Engineer: A phenylalanine sits between a tryptophan-bearing loop and a helical face on our target, a Pseudomonas integrase that may be represented here by just one domain.

The target sequence is: MTRPFIPFPIFPPYVYWRPNQLRSFPTNLAVADRLAQIDPAAHPFINLWYVDRYVNWIAHNWGAENPHRQYHSCIMGLEKMLNWSFAHGLSLVDWRRKDFENYAEFVLNPPKAWTV

The starting minibinder is: MDKKTIKKINKILALFYLINDIFDLLPKYNLSKKEKGDILKFLKKEMKKSKNKGKLDSWDDMIEAVKIVKKALIKEVKKRKKK

Predicted structure:
Amino acid sequence: MTRPFIPFPIFPPYVYWRPNQLRSFPTNLAVADRLAQIDPAAHPFINLWYVDRYVNWIAHNWGAENPHRQYHSCIMGLEKMLNWSFAHGLSLVDWRRKDFENYAEFVLNPPKAWTV
Amino acid sequence: MDKKTIKKINKILALFYLINDIFDLLPKYNLSKKEKGDILKFLKKEMKKSKNKGKLDSWDDMIEAVKIVKKALIKEVKKRKKK
Repeated sequence: MTRPFIPFPIFPPYVYWRPNQLRSFPTNLAVADRLAQIDPAAHPFINLWYVDRYVNWIAHNWGAENPHRQYHSCIMGLEKMLNWSFAHGLSLVDWRRKDFENYAEFVLNPPKAWTV
Repeated sequence: MDKKTIKKINKILALFYLINDIFDLLPKYNLSKKEKGDILKFLKKEMKKSKNKGKLDSWDDMIEAVKIVKKALIKEVKKRKKK
């Protein structure tokens, strides 16, 4: 199979995001359908749950006046990481130092499809 | 899911949060593509300085490496503002 992986939006806009609820996991069926198509070795549903749980945890530290900006800054990076992990069939539990180094090199010069 | 796995995942996500803080906020510091590449080379060098020898997946060492790089970047940005 030679079809390139196309990154996709996973997290909803801040106004629809609800901490500690499955609704932050897809606000629409398109995301769920896309997750179901990902290589099962990447554990897409549980890893999304891990990341959402982490975002909920750090959100308690966003006592700043602009949580919308904090959320979008956070999601911009973590969503890119999730898409990269999915594209490589890689679960978070299986990450190694080499995987992080490869990701860091990728972020420096990403393909055009990943820059928007 | 055991507590050990959750702790590992939380450390990995904290590392990604730290690296995103560096690379997604770099426009505030007007760093060139070459300078961003130099930061990556520095990060790789610091990650090779594992203080927990024999532990291939010591995420604490990797987190420390990223913190060292972030501190150096902030110091360099402050020097540029004085010019």

Analyst: That is target Phe100, in a hydrophobic surface stretching from Tyr50 to Leu108. Every structure and binding effect here comes from computation, with nothing measured experimentally.

Engineer: Is K8V+L13F+D24I likely to strengthen binding?

Analyst: No, it probably weakens it. In the starting binder's first helix, Lys8 hydrogen-bonds to target Val93's backbone, Leu13 meets Val51 and Tyr54, and Asp24 grazes Met76. The variant has no reliable pose, so no single substitution can be blamed.

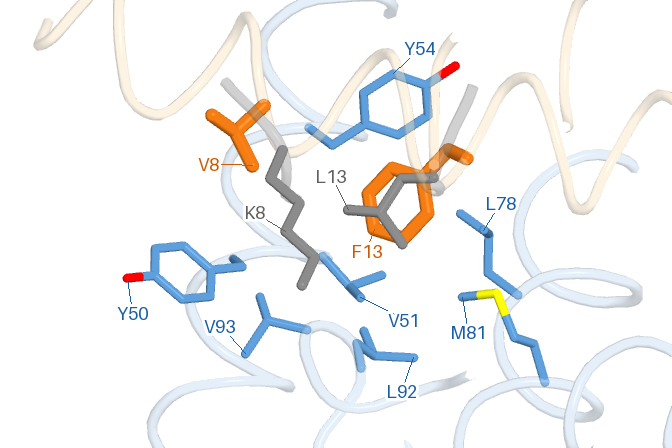
L13F and K8V near target Tyr54 and Val93, with old side chains gray, new ones orange and target residues blue. Only one of the repeated predictions is pictured each time, with dashes for its possible hydrogen bonds; the description keeps to bonds found in a majority of the models.

Engineer: Is K8R+I9L a stronger binder than the working design, still our starting sequence?

Analyst: No, it is predicted weaker. Binder Ile9 nestles against target Tyr50, Leu92 and Val93, beside Lys8's hydrogen bond. Both substitutions preserve chemical character, so shape may matter here, though the new pose is uncertain.

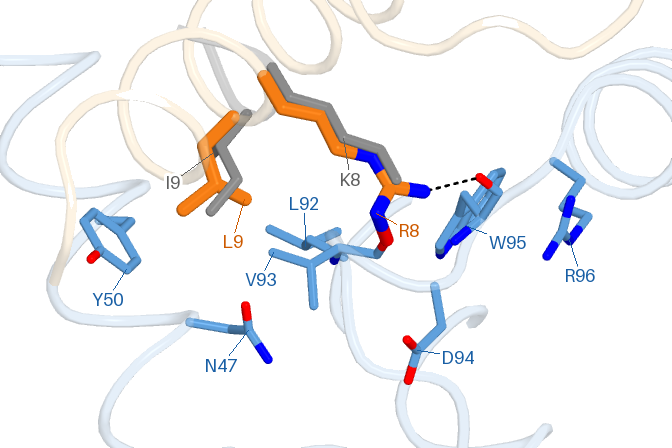
I9L and K8R near target Tyr50, Leu92 and Val93.

Engineer: How does binding shift, if at all, with Y17W+N20Q+M47K?

Analyst: It shifts sharply downward in the prediction, with no dependable pose. Binder Tyr17 normally touches target Ile58 and Cys74, Asn20 hydrogen-bonds to Gly77's backbone, and Met47 lies against Phe100. Larger side chains may crowd the first two sites, while lysine brings charge to a hydrophobic contact.

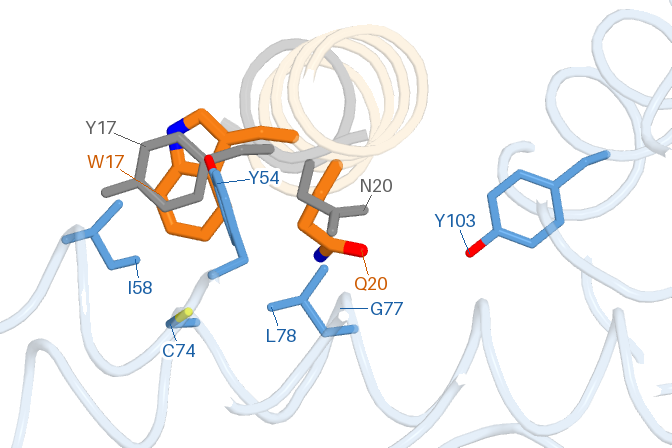
Y17W and N20Q near target Ile58, Cys74 and Gly77.

Engineer: Is K36F+K44I likely to improve binding?

Analyst: No, it probably weakens it greatly. In the binder's second helix, Lys36 only brushes target Leu108, but Lys44 forms a salt bridge with Glu105. Isoleucine cannot replace that pairing, a plausible cost, although the variant's placement is unresolved.

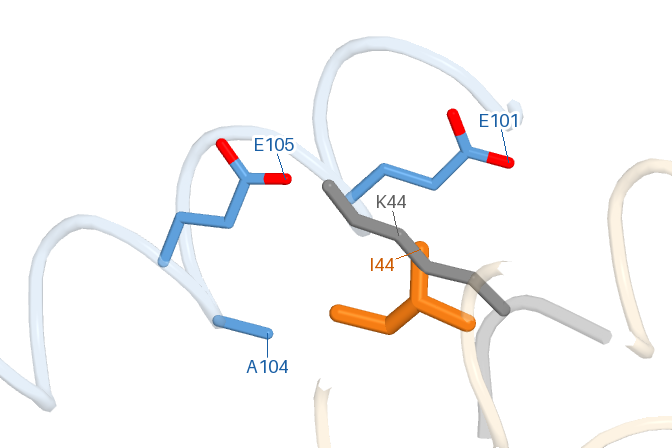
K44I near target Glu101, Ala104 and Glu105.

Engineer: Is M1P+P27Y stronger than the working design?

Analyst: Yes, it is predicted stronger and becomes the working design. Binder Met1 touches target Tyr50, whereas Pro1 also reaches Trp49; proline's ring often sits well against aromatics. Position 27 makes no lasting contact either way, but removing a helical proline could also contribute.

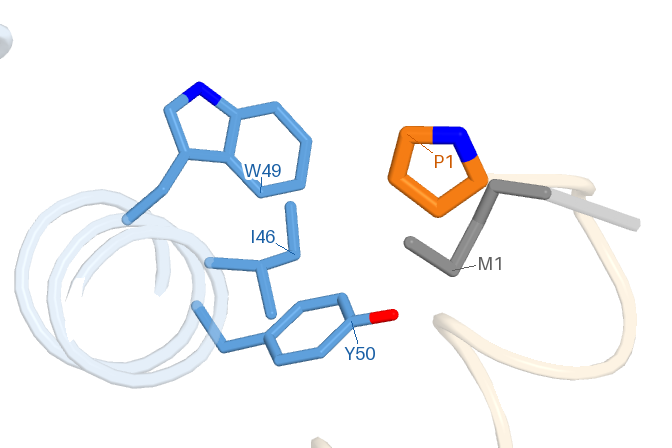
M1P near target Trp49 and Tyr50.

Engineer: Which way does binding move with F16Y+F23M?

Analyst: Steeply downward, by prediction, and no clear pose emerges. Binder Phe16 sits among target Met81, Trp95, Phe100 and Tyr103, while Phe23 covers Ala104, Val107 and Leu108. Tyrosine's hydroxyl may be awkward in such hydrophobic surroundings, but methionine's share is unknown.

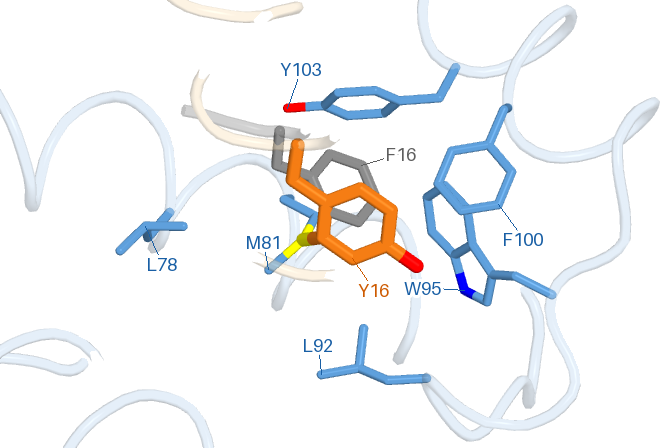
F16Y near target Met81, Trp95, Phe100 and Tyr103.

Engineer: Would N20D+F23L strengthen binding?

Analyst: No, it probably weakens it substantially. Binder Asp20 stays against target Gly77 but loses asparagine's backbone hydrogen bond, perhaps because a carboxylate cannot donate one. Leu23 keeps Val107 and Leu108 while giving up Ala104.

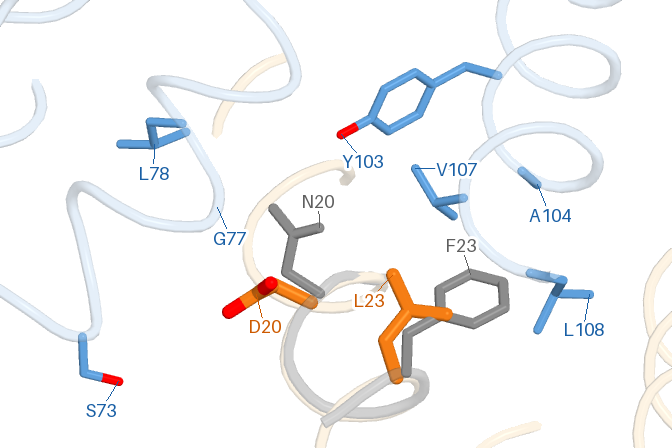
F23L and N20D near target Gly77, Val107 and Leu108.

Engineer: Does I19S+L40F+M62I outperform the working design?

Analyst: No, it is modelled as much weaker. Binder Ser19 largely loses isoleucine's contact with target Phe100, and Ile62, in the third helix, keeps only Arg97. Phe40 loses Ala104, and Lys44's salt bridge disappears. Uncovering Phe100 may be part of the cost.

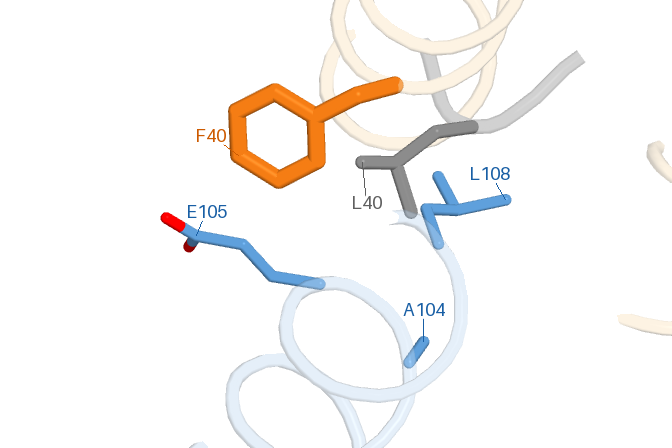
L40F near target Ala104, Glu105 and Leu108.

Engineer: Can you tell me how binding shifts with T5L+L43M?

Analyst: It is expected to fall markedly. Before and after, binder position 5 skims target Tyr50 and Val93, and position 43 skims Ala104. Those contacts explain little. Elsewhere, contacts with Leu92 and Arg97 appear, but binder Pro1 leaves Trp49 and Tyr50.

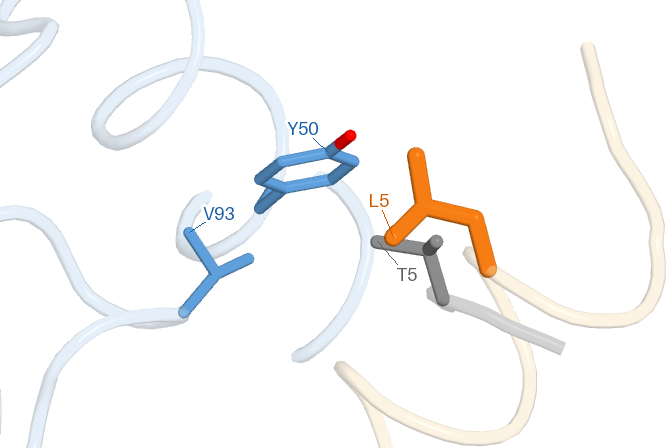
T5L near target Tyr50 and Val93.

Engineer: Is F16I+F23L+A65G likely to strengthen binding?

Analyst: Yes, likely, and all three carry forward. Binder Ile16 keeps target Met81, Trp95 and Phe100 but loses Tyr103. Leu23 again holds Val107 and Leu108, and position 65 remains off the interface. Binder Ile12 gains Leu92 and Phe100, though Trp59 leaves Trp95 and Arg96. Smaller hydrophobic residues may let the helix settle differently. F23L's presence here also casts suspicion on N20D in their earlier pairing.

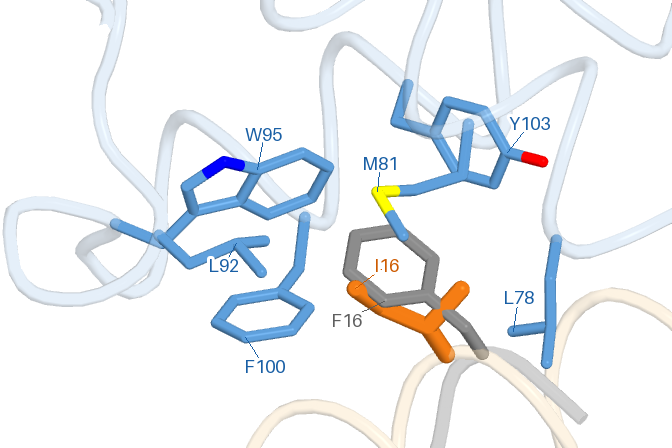
F16I near target Met81, Trp95 and Phe100.

Engineer: Is N10W+L15M a stronger binder than this working design?

Analyst: No, the prediction is weaker. Binder Asn10 hardly reaches target Tyr54, while Trp10 spreads across Arg53, Tyr54 and Trp57. Met15 retains leucine's contact with Phe100. Binder Tyr17 trades Leu78 for a hydrogen bond to Gln70, but these contacts don't clearly explain the decline.

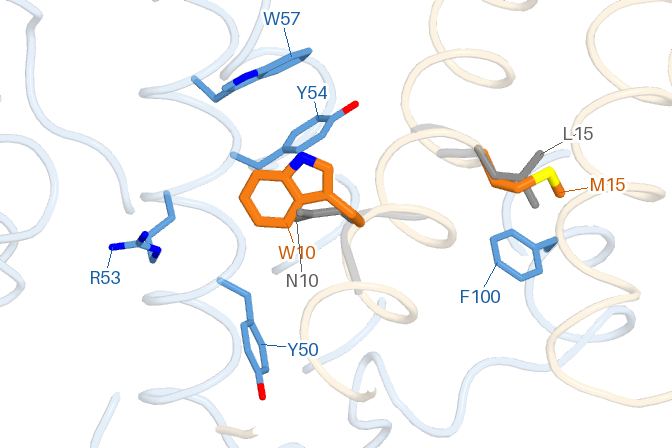
N10W and L15M near target Tyr54, Trp57 and Phe100.

Engineer: How does binding respond to P1A+K48V?

Analyst: It drops steeply in the model. Binder Ala1 keeps target Tyr50 but loses Trp49, while Val48 scarcely reaches Arg97, which lysine lies against. Binder Met47 also loses its packing with Arg97. Both shorter side chains give up contact, so either could be responsible.

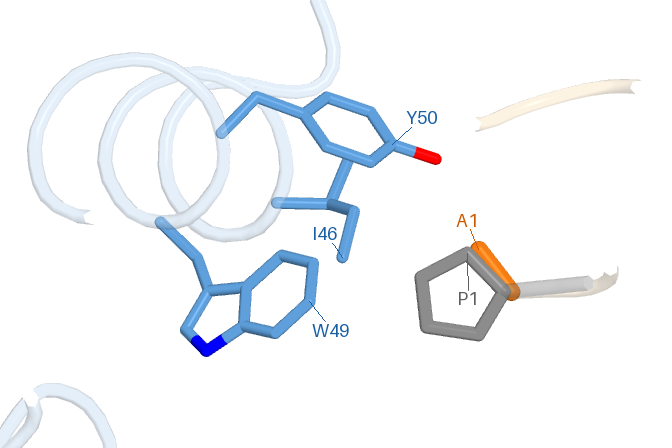
P1A near target Trp49 and Tyr50.

Engineer: Should L13F+Y17I strengthen binding?

Analyst: Yes, likely, and this becomes the working design. Binder Phe13 keeps leucine's contacts with target Val51, Tyr54 and Leu92 and adds Tyr50, Leu78 and Met81. Ile17 exchanges Ile58, Cys74 and Leu78 for Tyr54. Binder Thr5 and Ile6 gain Val93 and Tyr50, respectively, while Pro1 leaves Trp49. The ring seems to fill a hydrophobic hollow, but L13F also appears in a weaker variant, so it may depend on its neighbours.

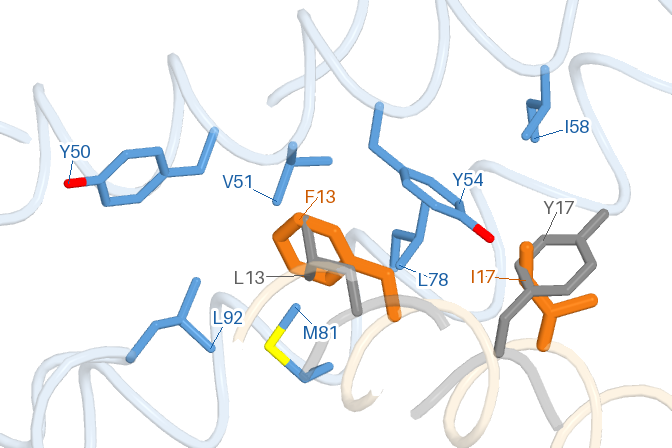
L13F and Y17I near target Tyr50, Tyr54, Leu78 and Met81.

Engineer: Is N10F+I12M+G37V stronger than the working design?

Analyst: No, it is predicted far weaker. Binder Phe10 extends beyond target Tyr54 to Arg53 and Trp57, Met12 adds Leu92 to Trp95, and position 37 stays out of contact. However, binder Thr5 and Ile6 lose their packing and Lys8 loses its hydrogen bond to Val93, suggesting a displaced helix end.

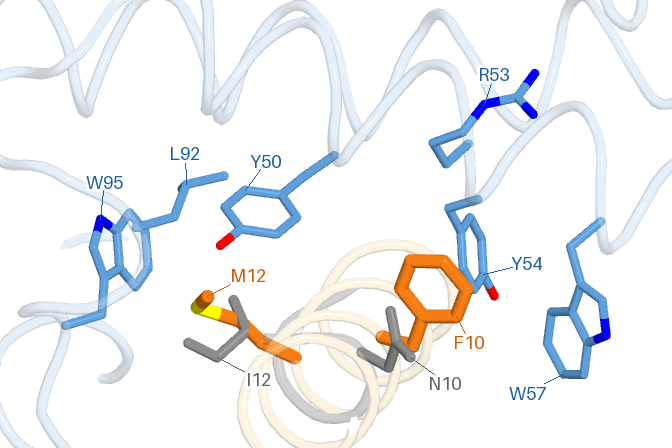
N10F and I12M near target Tyr54, Trp57, Leu92 and Trp95.

Engineer: What shift, if any, comes with I12M+N20D?

Analyst: A large downward one is predicted. Binder Asp20 gains a salt bridge with target Lys80 but loses asparagine's backbone hydrogen bond, now to Ser73. Met12 adds Leu92 and Phe100, yet the same Thr5, Ile6 and Lys8 contacts vanish. That repetition points toward methionine.

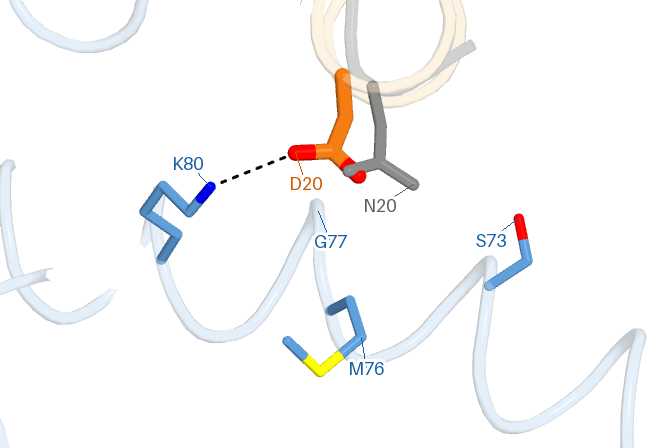
N20D near target Ser73, Gly77 and Lys80.

Engineer: Is D21N+M62I likely to help binding?

Analyst: No, it probably weakens it greatly, and the pose is unreliable. Binder Asp21 has no persistent target contact, whereas Met62 lies against Arg97, Phe100 and Glu101. Shorter, branched isoleucine may lack the reach, consistent with its earlier loss of Phe100.

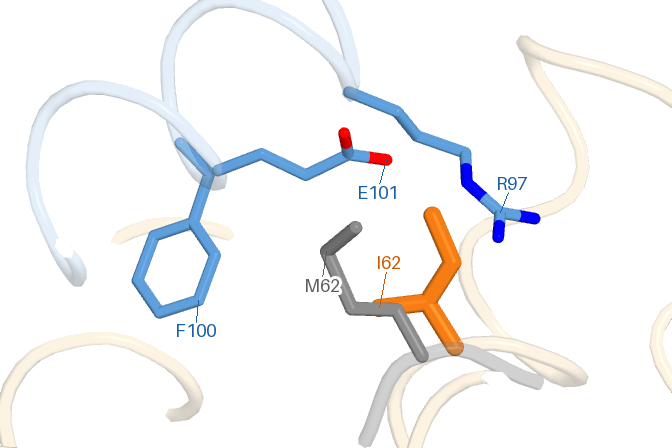
M62I, laid onto the earlier design's pose, near target Arg97, Phe100 and Glu101.

Engineer: Does N10F+I12M alone beat the working design?

Analyst: No, it is computed to be much weaker, so G37V isn't needed for that decline. Binder Phe10 again adds target Arg53 and Trp57, and Met12 adds Leu92. Thr5 and Ile6 again disengage, and Lys8 loses a hydrogen bond to Trp95's backbone.

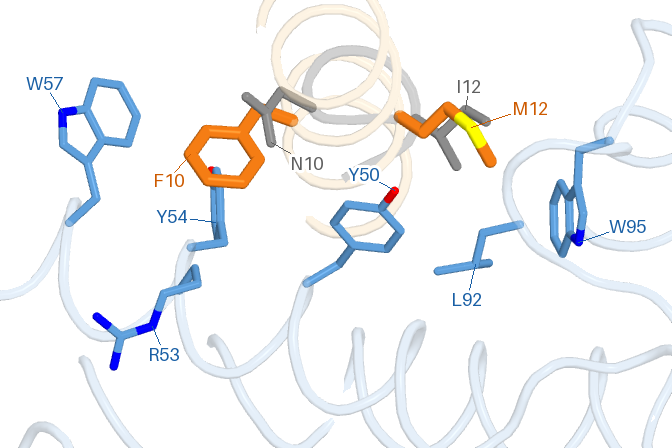
N10F and I12M near target Arg53, Trp57, Leu92 and Trp95.

Engineer: Where does N20D+D24G take binding?

Analyst: Downward, according to the prediction. Binder Asp20 again trades the target Ser73 hydrogen bond for a Lys80 salt bridge, apparently a poor exchange. Position 24 has no stable contact, though glycine could loosen the helix. Binder Lys48 and Ser58 also lose polar links to Glu101 and Arg97.

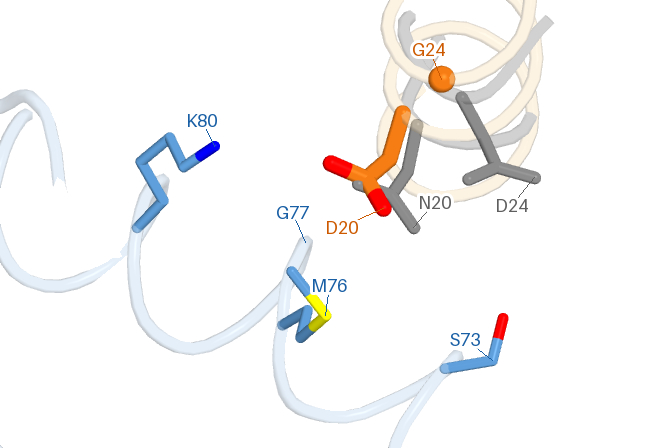
N20D and D24G near target Ser73, Gly77 and Lys80.

Engineer: Is N10F+I12M+A14S likely to strengthen binding?

Analyst: No, it probably weakens it considerably. Binder Ser14, like alanine, just grazes target Tyr54 and offers no rescue. Phe10 and Met12 broaden their contacts, with Met12 reaching Phe100, while Thr5, Ile6 and Lys8 lose contacts again.

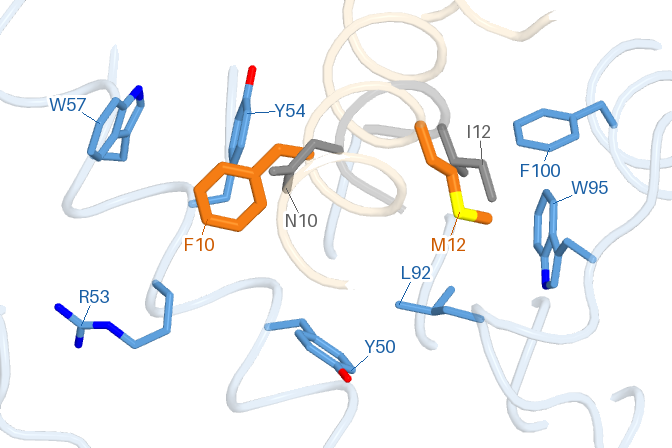
I12M and N10F near target Tyr54, Trp57, Trp95 and Phe100.

Engineer: Which design comes out best overall?

Analyst: The one carrying M1P+L13F+F16I+Y17I+F23L+P27Y+A65G, with a confidently modelled interface and far stronger predicted binding than the start.

Its sequence is: PDKKTIKKINKIFALIILINDILDLLYKYNLSKKEKGDILKFLKKEMKKSKNKGKLDSWDDMIEGVKIVKKALIKEVKKRKKK

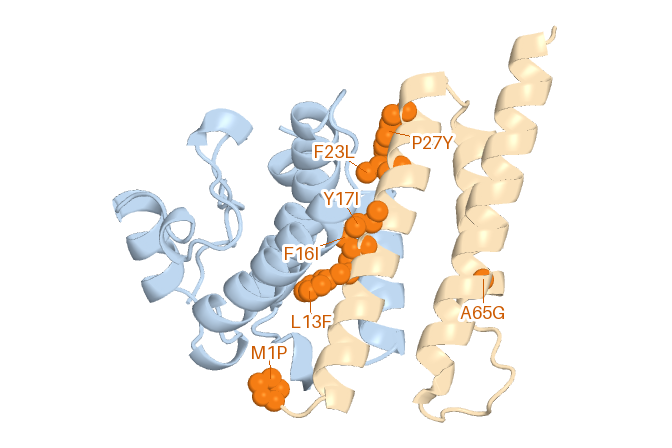
The final complex, with the target pale blue, the binder pale orange and side chains differing from the start as orange spheres.

Engineer: What does this target want from a binder?

Analyst: The predictions favor a closely fitted hydrophobic face on the binder's first helix: Phe13 among target Tyr50, Tyr54, Leu78 and Met81, with aliphatic residues at 9, 12, 16, 17 and 23. Binder Pro1 rests on Tyr50, while Leu15, Ile16, Ile19, Met47, Trp59 and Met62 surround target Phe100. Around that core, they favor hydrogen-bond donors at binder positions 8 and 20 for the target's backbone, and lysines at 44 and 48 for Glu105 and Glu101.

They disfavor variants with aromatics at 10, methionine at 12, tyrosine at 16, aspartate at 20 or isoleucine at 62, although these substitutions only appear in combinations. Added contact at one position can accompany weaker predicted binding, so the fit of the whole interface seems to matter most.